Target: SprT-like domain-containing protein from an Acidobacteriota bacterium. Its sequence is MPKCSPRKTDIPQEHAEALRIHLEYCLRLWQLDELAPKIEMRLSNRMTRSIGSANLAKNRITLAAWLFDQPQAIIDEVLCHEAAHLAVHHLHGVGLRPHGREWQALMRRAGVAPRVRITLPNPPPMPRPRRRRRRSGFARAAAALIRW
The starting binder, a minibinder of 80 residues, is MSDMEPILARYEDGDRSYSVVLLKKGDKIKVAIFEYYGKGYKASLIKVEVGEAESLEEAIRMIREKFPEEQADELVKQIQ

The predicted pose of the binder on its target:
């Protein structure tokens, strides 16, 4: 059995390139090419309750390290989701609902259904230990349902 | 017509699938070729190759050099 050792630092080069290309693809569809060099992407080994996040003030996208255990379509969708938040902020400033009409329009332009919940084909690889606190008693992780 | 819209072409063959992305960058075109294991929603990235072309014609030539004739024809059909 392979030991699941978190990779602290490095997205494999292929994923790093694929992320940048997909980001640029989305931004071109949104006619926001100038935003591409301003967006920082980071990996977090400590992100356990979220699959991704966007820091609007810093134009920063943070992705959970375990996201890269998912199929590429999931990775692309999460990147698009977070990039759309930065794009809405760039275009409209603050004060809009995070998943409101503006965000939804960008997602549809990118060909992504504007959903706020995603079912992961591969569950996160290292669930934290449990003390049998599940009230249903038997809900073991199968596919994970993630909400943004 | 000020900027070429990004182009995405796809081809699936057995347990592999491929995507080609063309993005105009100034006077040049970024050409990214993705290879995946599996198809559709479950496909997993195997590799990506990124190159640069001076024109759409050169980008097409890069695709024809990369893929067998039938696959290249299908991808080029989607691009043109």
């Amino acid at each position: 059995m392979p030991k699941c050792s978190p990779r602290k630092t490095d997205i494999p080069q292929e994923h790093a390139e694929a992320l940048r290309i997909h980001l640029e693809y989305c931004l071109r569809l949104w006619q926001l090419d100038e935003l591409a060099p301003k967006i920082e992407m980071r990996l977090s080994n400590r992100m356990t309750r979220s699959i991704g996040s966007a820091n609007l003030a810093k134009n920063r996208i943070t992705l959970a390290a375990w996201l890269f255990d998912q199929p590429q379509a999931i990775i692309d969708e999460v990147l698009c989701h977070e990039a759309a938040h930065l794009a809405v902020h760039h275009l409209h400033g603050v004060g809009l609902r995070p998943h409101g009409r503006e965000w939804q329009a960008l997602m549809r332009r990118a060909g992504v259904a504007p959903r706020v919940r995603i079912t992961l084909p591969n569950p996160p690889p290292m669930p934290r230990p449990r003390r049998r606190r599940r009230r249903s008693g038997f809900a073991r992780a199968a596919a994970a349902l993630i909400r943004w | 017509m000020s900027d070429m819209e990004p182009i995405l072409a796809r081809y699936e063959d057995g347990d592999r699938s491929y995507s080609v992305v063309l993005l105009k960058k100034g006077d040049k075109i970024k050409v990214a070729i993705f290879e995946y294991y599996g198809k559709g929603y479950k496909a997993s990235l195997i590799k990506v190759e990124v190159g640069e072309a001076e024109s759409l014609e050169e980008a097409i030539r890069m695709i024809r050099e990369k893929f067998p004739e039938e696959q290249a024809d299908e991808l080029v059909k989607q691009i043109q």
Nothing here has been measured in a lab: the structures and the outcomes alike are computed predictions.

## Trial 1: positions 45 and 50

Q: Binder residues 45 and 50 both sit on strand 4. What happens when the starting design, our first parent, takes Leu45 to Ile and Val50 to Tyr together?

A: The pair is strongly disfavored by the calculation, and the parent stays as it was. In the parent, Leu45 lies against the target's His15 and Gln72, while Val50 rests on the target's Ile21. In the variant, the model no longer settles on a placement for the binder, so there are no new contacts to read. Tyr is much larger than Val, and crowding at position 50 may be part of the problem, but the two mutations were not separated.

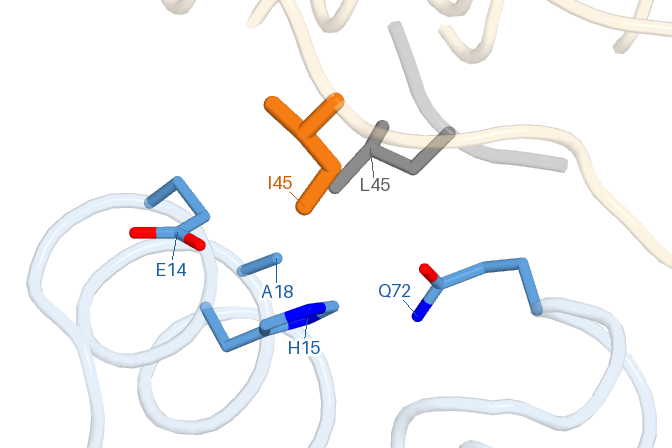
Close-up of Leu45 to Ile, with the old side chain in gray, the new one in orange and the target's Glu14, His15, Ala18 and Gln72 in blue. Dashes in these pictures mark polar contacts in a single prediction; the discussion ignores those that don't recur across predictions.

## Trial 2: positions 8 and 36

Q: Leu8 is on strand 1 of the binder and Tyr36 on strand 3. How does the parent respond to Leu8 to Ile combined with Tyr36 to Leu?

A: This variant is also strongly disfavored, and neither mutation is kept. Leu8 had covered the target's Tyr25, and Tyr36 had sat against the target's Gln72. Once both change, the predicted placement becomes unreliable. Replacing Tyr36 with Leu removes an aromatic ring and a polar hydroxyl group next to a polar Gln, which may matter. The pair cannot show which mutation does the harm.

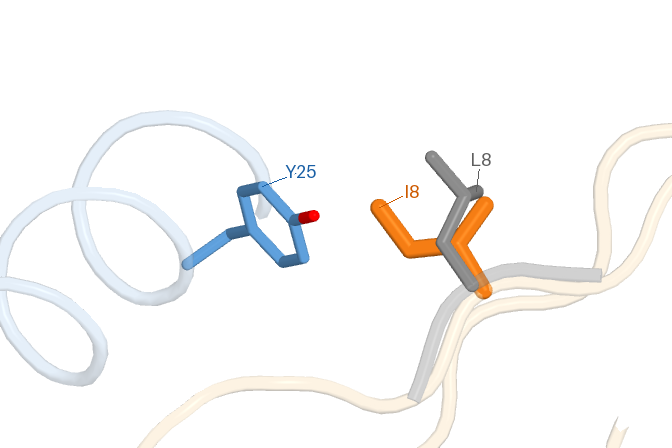
Close-up of Leu8 to Ile, laid onto the earlier design's pose, with the target's Tyr25.

## Trial 3: positions 21 and 51

Q: Val21 lies on strand 2, and Gly51 is on strand 4 with no steady contact to the target. What do Val21 to Ile and Gly51 to Glu do together?

A: The calculation favors them, and both mutations carry forward into a new parent. Val21 touched only the target's Ile21. The binder's new Ile21 keeps that contact and adds the target's Tyr25, as a slightly larger greasy side chain plausibly would. Glu51 still has no steady contact. Elsewhere, the binder's Leu23 gains the target's Arg28, while Lys30 loses its packing against the target's Ile21. The contacts point toward position 21, but the gain belongs to the pair.

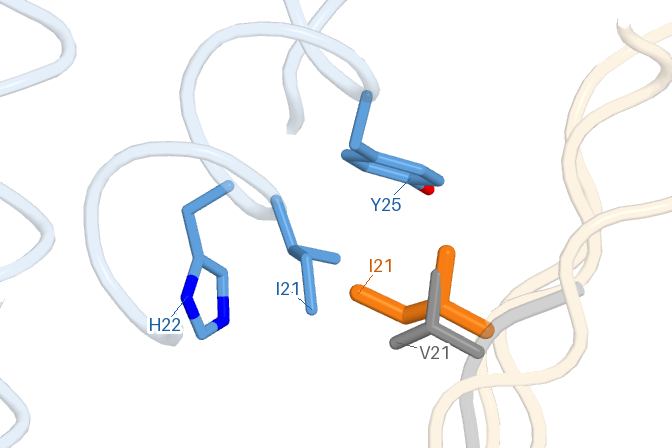
Close-up of Val21 to Ile, with the target's Ile21, His22 and Tyr25.

## Trial 4: positions 7 and 48

Q: The next two mutations swap one aliphatic side chain for another: Ile7 to Leu on strand 1 and Val48 to Ile on strand 4. Does the parent absorb them?

A: No, the variant is strongly disfavored, and the parent is unchanged. The contacts do not explain why. Residue 7 only grazes the target's Tyr25 before and after, and residue 48 stays against the target's Glu17 and Ala18. Lys30 regains its packing on the target's Ile21, while Leu23 loses Arg28. These are small shifts beside so large a predicted penalty, and the cause stays open.

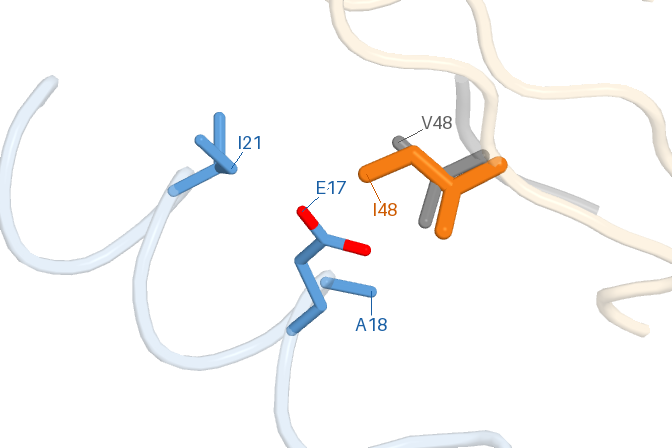
Close-up of Val48 to Ile, with the target's Glu17, Ala18 and Ile21.

## Trial 5: position 21 again

Q: The parent now has Ile21 on strand 2, facing the target's Ile21 and Tyr25. What if this binder residue becomes an aromatic one, Ile21 to Tyr?

A: The mutation is disfavored, plainly though not drastically, and Ile21 stays. Locally, Tyr21 looks richer: it keeps both old contacts, packs on the target's His22 and hydrogen-bonds to it. But the whole binder shifts. Arg10 gains a salt bridge with the target's Asp76 and Phe34 reaches Glu17, while Ala43 loses its backbone pairing with Gln72, and Val48 and Val50 both lose Glu17. The larger ring may gain its own contacts at the expense of the rest of the interface.

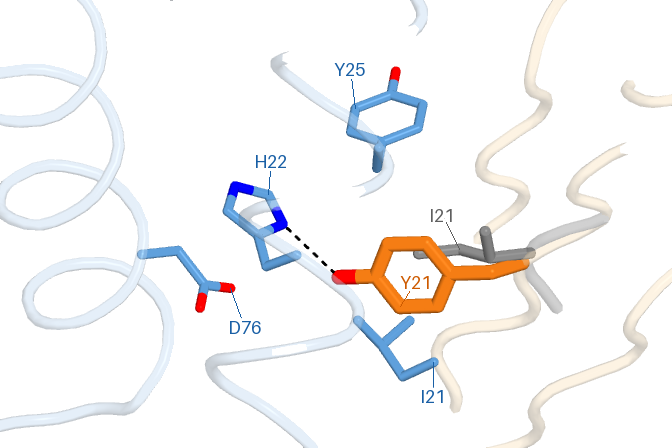
Close-up of Ile21 to Tyr, with the target's Ile21, His22, Tyr25 and Asp76.

## Trial 6: positions 25 and 34

Q: Lys25, on strand 2, lies near the target's Glu24 and Arg28. Phe34 is on strand 3. What follows from Lys25 to Glu plus Phe34 to Ile?

A: The calculation neither favors nor disfavors this variant, so the parent stays. Phe34 had packed against the target's Ala18, Ile21 and His22; Ile34 makes only light contact with Ile21 and His22. Glu25 now places a negative charge near the target's Glu24, where Lys25 had made only slight contact in this parent. Leu45 picks up Glu14 and Ala18, while Val50 loses Glu17. The new contacts may offset the lost ones, though the pair hides what each mutation does.

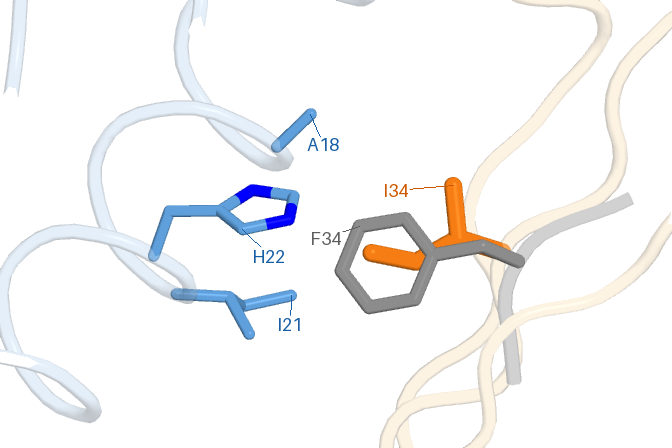
Close-up of Phe34 to Ile, with the target's Ala18, Ile21 and His22.

## Trial 7: positions 6 and 41

Q: Pro6 and Tyr41 both sit in loops of the binder. What happens when Pro6 becomes Gly and Tyr41 becomes Asp?

A: There is no clear change, and neither mutation is adopted. Pro6 had rested on the target's Tyr25, Arg28 and Leu29, and Gly6, with no side chain to offer, just brushes Tyr25. Tyr41 gives up the target's Pro121, and Asp41 lightly touches Pro71 and Ala73. Val50 regains the target's Ile21, which may compensate in part. As a pair, the mutations cost little in the prediction.

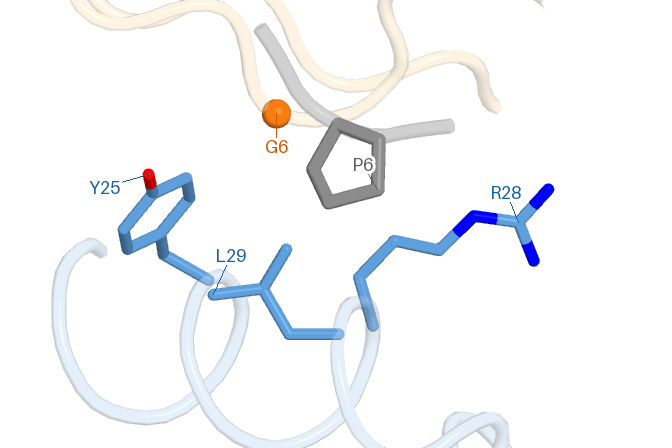
Close-up of Pro6 to Gly, with the target's Tyr25, Arg28 and Leu29.

## Trial 8: position 6, a large ring

Q: Pro6 is back in place, against the target's Tyr25, Arg28 and Leu29. Can the same loop position take a far bigger side chain, Pro6 to Trp?

A: This one is strongly disfavored, and Pro6 remains. The model loses its reliable placement of the binder, so no contacts can be credited to Trp6. Because this is a single mutation, the predicted loss does trace to position 6. Trp is much bulkier than Pro, and the likeliest reading is that the space beside this part of the target cannot hold it.

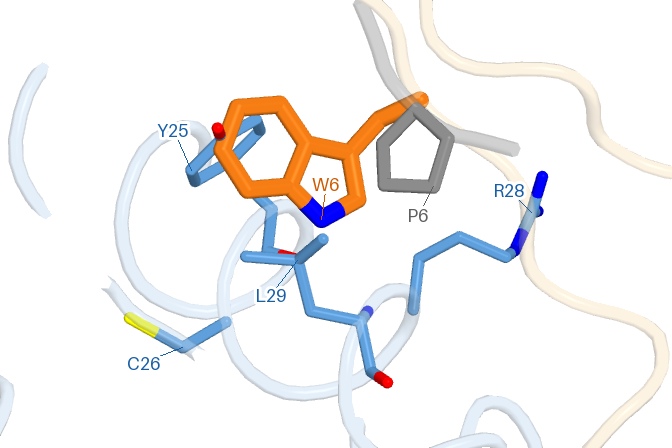
Close-up of Pro6 to Trp, laid onto the earlier design's pose, with the target's Tyr25, Cys26, Arg28 and Leu29.

## Trial 9: position 44

Q: Ser44 is at the interface end of strand 4 but has no steady partner on the target. What does Ser44 to Met do?

A: The mutation is favored, and Met44 joins the parent. Where Ser44 had nothing, Met44 packs on the target's Gln70 and Pro71. A long, greasy side chain plausibly suits the surface of a proline better than a short polar one does. Other contacts move too: Lys30 and Val50 both pack on the target's Ile21, Tyr41 hydrogen-bonds to Arg115, and Leu23 lets go of Arg28.

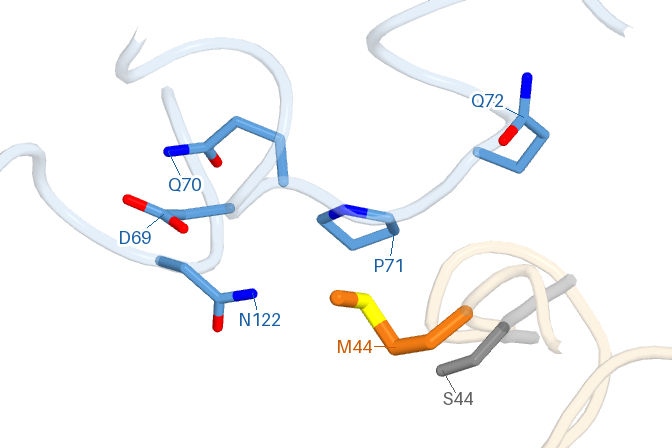
Close-up of Ser44 to Met, with the target's Asp69, Gln70, Pro71, Gln72 and Asn122.

## Trial 10: positions 24 and 41

Q: Lys24, on strand 2, makes a backbone hydrogen bond to the target's Arg28. Tyr41 is in a loop. What do Lys24 to Pro and Tyr41 to Asp do together?

A: The pair is favored, and both mutations carry forward. Pro24 packs on Arg28 in place of the backbone hydrogen bond, and Met4 now makes a backbone hydrogen bond to that same residue. Tyr41 had packed on the target's Ala73 and Ile74 and hydrogen-bonded to Glu77 and Arg115; Asp41 only skims Pro71 and Ala73. Leu45 also loses Gln72. On contacts alone, more seems lost than gained at position 41, so the improvement is not well explained and cannot be assigned to either mutation.

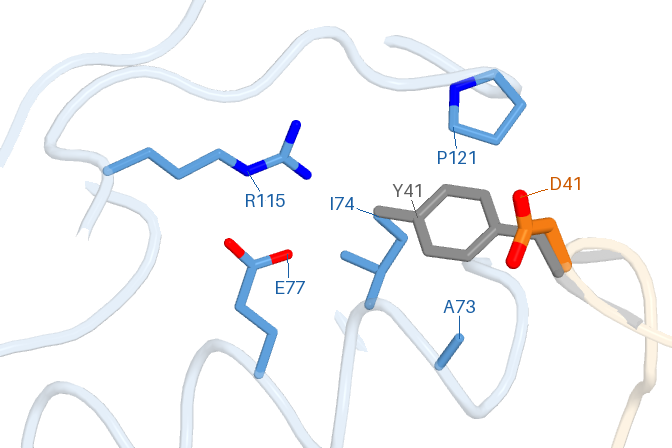
Close-up of Tyr41 to Asp, with the target's Ala73, Ile74, Glu77, Arg115 and Pro121.

## Trial 11: positions 8 and 24

Q: The parent has Leu8 on strand 1 and Pro24 on strand 2. What if both become Lys, which restores the original residue at position 24?

A: The calculation finds no real difference, and the parent keeps Leu8 and Pro24. Lys8 still covers the target's Tyr25, as its long hydrocarbon chain plausibly allows. Lys24 trades packing on Arg28 for the backbone hydrogen bond seen earlier. With the two changed together, a small effect from one could hide behind the other.

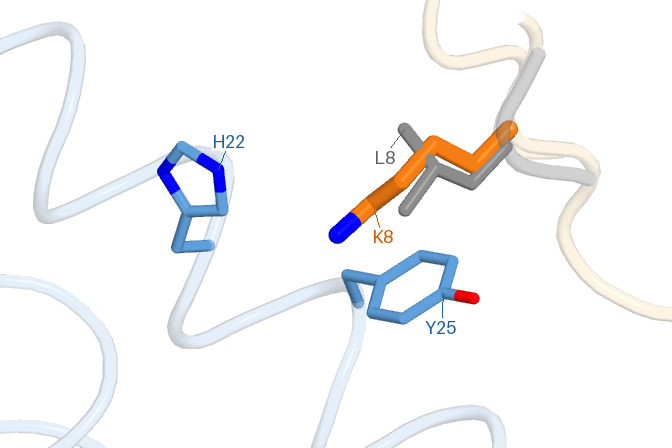
Close-up of Leu8 to Lys, with the target's His22 and Tyr25.

## Trial 12: position 32

Q: Ala32 sits on strand 3, directly against the target's Ile21. Would a longer greasy side chain, Ala32 to Met, fill the spot better?

A: It is strongly disfavored, and Ala32 stays. The small Ala had packed neatly on Ile21, but with Met32 the model cannot place the binder with any assurance. Both side chains are nonpolar, so size is the likelier culprit: there may be no room for the extra length.

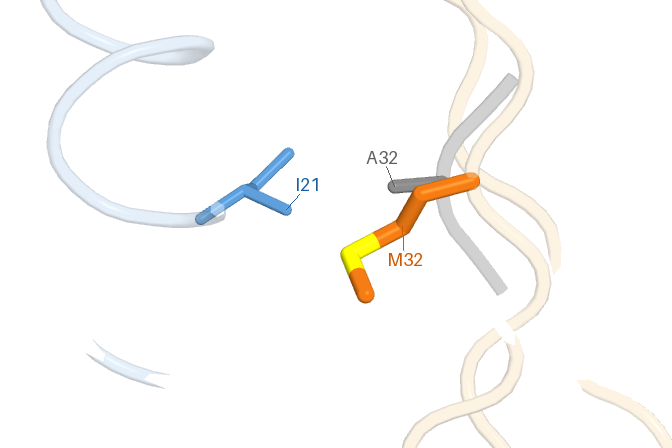
Close-up of Ala32 to Met, with the target's Ile21.

## Trial 13: positions 25 and 43

Q: Lys25 now forms a salt bridge with the target's Glu24, and Ala43, in a loop, pairs backbone to backbone with Gln72. What happens with Lys25 to Glu and Ala43 to Ser?

A: The variant is strongly disfavored, and nothing is carried forward. Glu25 swaps the salt bridge for two negative charges side by side, a plausible source of trouble. Ser43 keeps the backbone pairing with Gln72. Farther off, Met4 loses its backbone hydrogen bond to Arg28, and Met44 loses both Gln70 and Pro71. Since both mutations arrive together, the charge clash can't take all the blame.

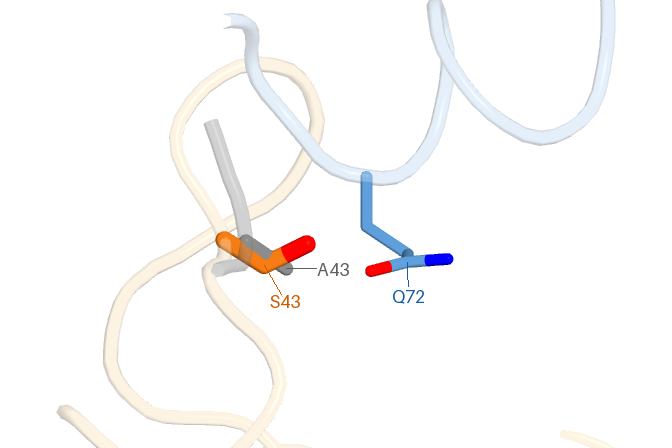
Close-up of Ala43 to Ser, with the target's Gln72.

## Trial 14: positions 3 and 43

Q: Asp3 and Ala43 are both loop residues. How does the parent take Asp3 to Pro with Ala43 to Ile?

A: Badly, by the calculation: the pair is strongly disfavored and the parent holds. The mutated positions themselves show little change. Residue 3 barely meets Arg28 either way, and Ile43 keeps the backbone pairing with Gln72. The losses lie elsewhere, as Met44 leaves Gln70 and Pro71 and Lys30 leaves the target's Ile21, while Glu5 gains a salt bridge with Arg109. A bulkier residue 43 may disturb its neighbor Met44, but the pair does not prove it.

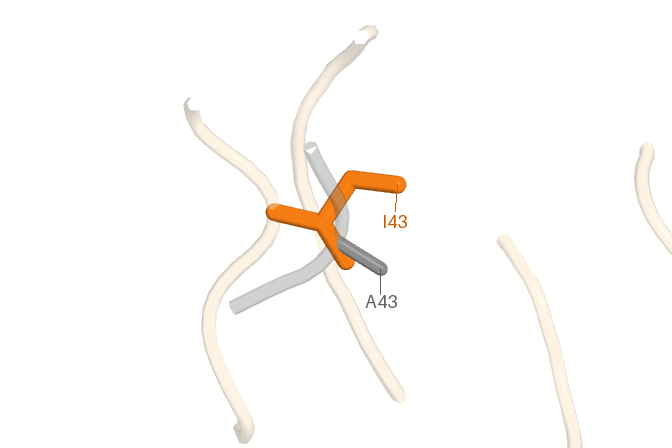
Close-up of Ala43 to Ile.

## Trial 15: position 8 alone

Q: Leu8 packs on the target's Tyr25. What does Leu8 to Lys do with no other mutation beside it?

A: The result is level with the parent, which therefore keeps Leu8. Lys8 stays against Tyr25, Leu45 gains Glu14, and Val48 loses Ala18. The hydrocarbon part of Lys can probably stand in for Leu on this aromatic surface, so the added charge brings neither a clear predicted gain nor a clear loss.

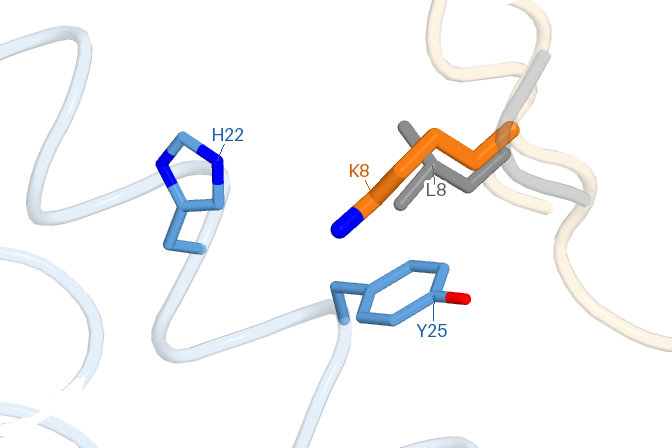
Close-up of Leu8 to Lys as a single mutation, with the target's His22 and Tyr25.

## Trial 16: positions 25 and 45

Q: Lys25 bridges to the target's Glu24, and Leu45, on strand 4, packs on His15. What do Lys25 to Arg and Leu45 to Tyr change?

A: Very little overall: the variant is neither favored nor disfavored, and the parent stands. Arg25 keeps the salt bridge, as its matching positive charge would suggest. Tyr45 gathers more partners, packing on Glu14, His15, Ala18 and Gln72, and its side chain hydrogen-bonds to the backbone of Glu14. Those extra contacts bring no predicted gain, and the contact list does not say why.

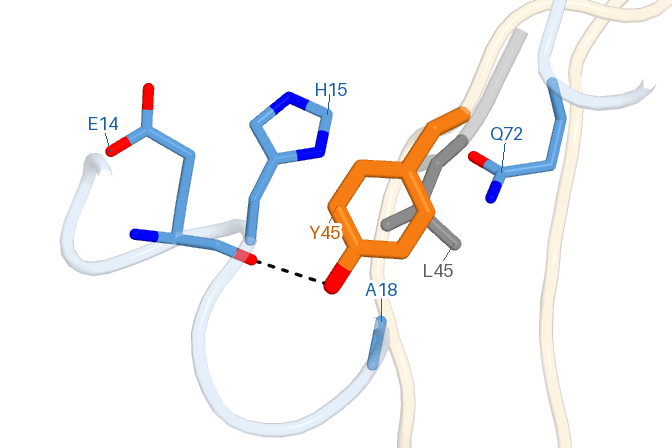
Close-up of Leu45 to Tyr, with the target's Glu14, His15, Ala18 and Gln72.

## Trial 17: positions 23 and 25

Q: Leu23 and Lys25 are near neighbors on strand 2, both close to the target's Glu24. What is the effect of Leu23 to Ile with Lys25 to Gln?

A: The calculation sees no meaningful difference, and neither mutation is kept. Ile23 still packs on Glu24 and Tyr25 and adds Arg28. Gln25 replaces the salt bridge with a hydrogen bond to Glu24, while Met4 loses its backbone hydrogen bond to Arg28. Both replacements keep the general character of the contact, greasy at 23 and polar at 25, which may be why the pair is tolerated.

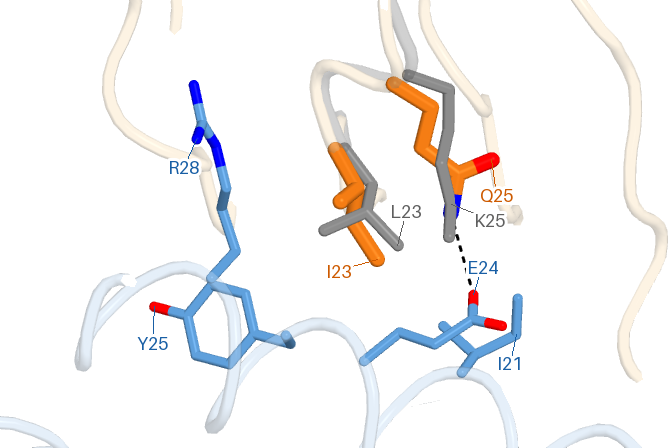
Close-up of Leu23 to Ile and Lys25 to Gln, with the target's Ile21, Glu24, Tyr25 and Arg28.

## Trial 18: positions 36 and 43

Q: Tyr36, on strand 3, and Ala43, in a loop, both meet the target's Gln72. What if they become Pro36 and Thr43, by Tyr36 to Pro and Ala43 to Thr?

A: The variant is strongly disfavored, and the parent is retained. Both contacts with Gln72 vanish, and the binder moves to a different pose. There, Arg10 bridges to Asp76 and Pro24 makes a backbone hydrogen bond to Arg28, but Met4 loses its own bond to Arg28, Lys30 loses the target's Ile21, and Lys25 ends up near the like-charged Arg28. Losing the hold on Gln72 may help to unseat the binder, though the two mutations cannot be told apart.

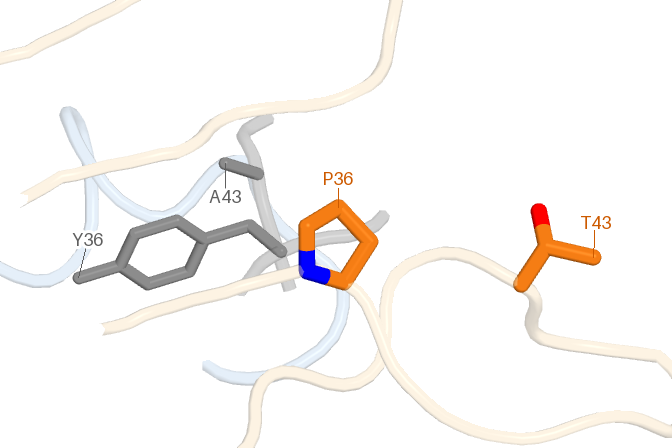
Close-up of Ala43 to Thr and Tyr36 to Pro, with the old binder laid onto the new pose.

## Trial 19: position 23, a charge

Q: Leu23 packs on the target's Glu24 and Tyr25. What does an acidic side chain do there, in Leu23 to Glu?

A: It is strongly disfavored, and Leu23 stays. Glu23 still touches Glu24, but now with two negative charges close together, and the packing on Tyr25 is gone. Lys30 and Val50 also lose the target's Ile21. As a single mutation, this ties the predicted loss to position 23, with charge repulsion and lost greasy contact as the likely reasons.

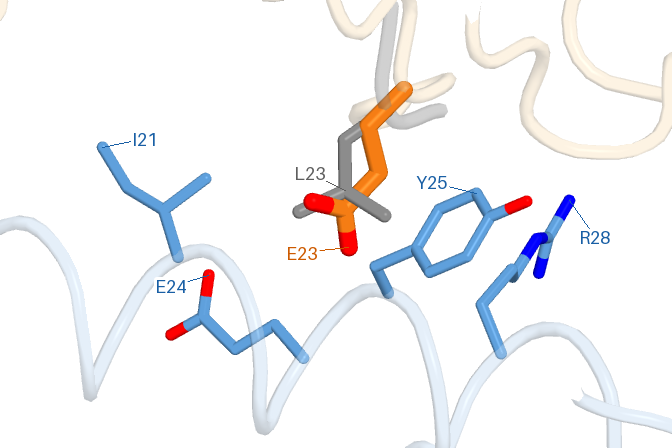
Close-up of Leu23 to Glu, with the target's Ile21, Glu24, Tyr25 and Arg28.

## The overall best design

The best design is the parent formed in trial 10. It carries Val21 to Ile, Gly51 to Glu, Ser44 to Met, Lys24 to Pro and Tyr41 to Asp, and the calculation strongly favors it over the starting design. Its sequence is MSDMEPILARYEDGDRSYSVILLPKGDKIKVAIFEYYGKGDKAMLIKVEVEEAESLEEAIRMIREKFPEEQADELVKQIQ

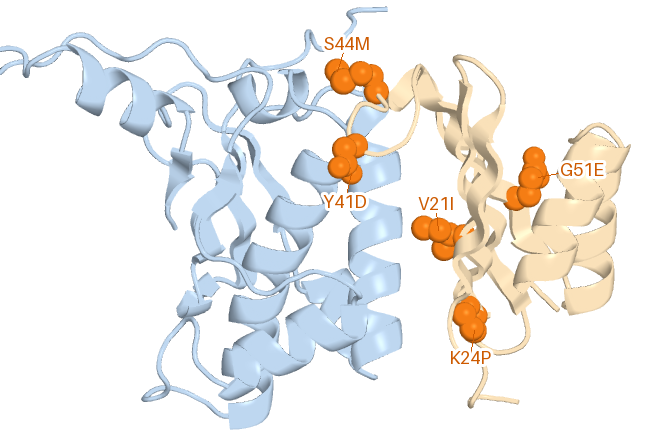
The whole final complex, with the target in pale blue, the binder in pale orange and the side chains that differ from the start as orange spheres.

## What this target wants from a binder

The predictions favor a greasy center facing the target's Ala18, Ile21 and Tyr25. Binder position 21 suits Ile: it arrived in a favored pair, and Tyr in its place is disfavored. Position 23 wants an aliphatic side chain. Ile is tolerated there alongside another mutation, but Glu alone is strongly disfavored. Position 32 should stay small, since Met is strongly disfavored. Position 8 is more forgiving, as Lys does about as well as Leu.

At the edges, Met44 is the clearest single gain, covering the target's Gln70 and Pro71. Position 6 suits a compact Pro and should not be Trp; Gly passed without clear cost, but only in a pair. Position 25 faces the target's Glu24, so Lys, Arg or Gln looks sensible. Glu there is a risk rather than a proven fault, as one pair containing it was neutral and another strongly disfavored.

Some lessons stay tentative. Every pair that altered Ala43 or Tyr36 is strongly disfavored, so keeping both is the cautious choice, though neither was tested alone. The same caution covers Val48 and Val50. Pro24 and Asp41 came in together, and putting Lys back at 24, alongside Lys8, made no clear difference, so their separate worth is unknown. Above all, the predictions warn against bulk where the fit is tight and against negative charge beside Glu24, and they show that extra contacts at one residue do not ensure a better design.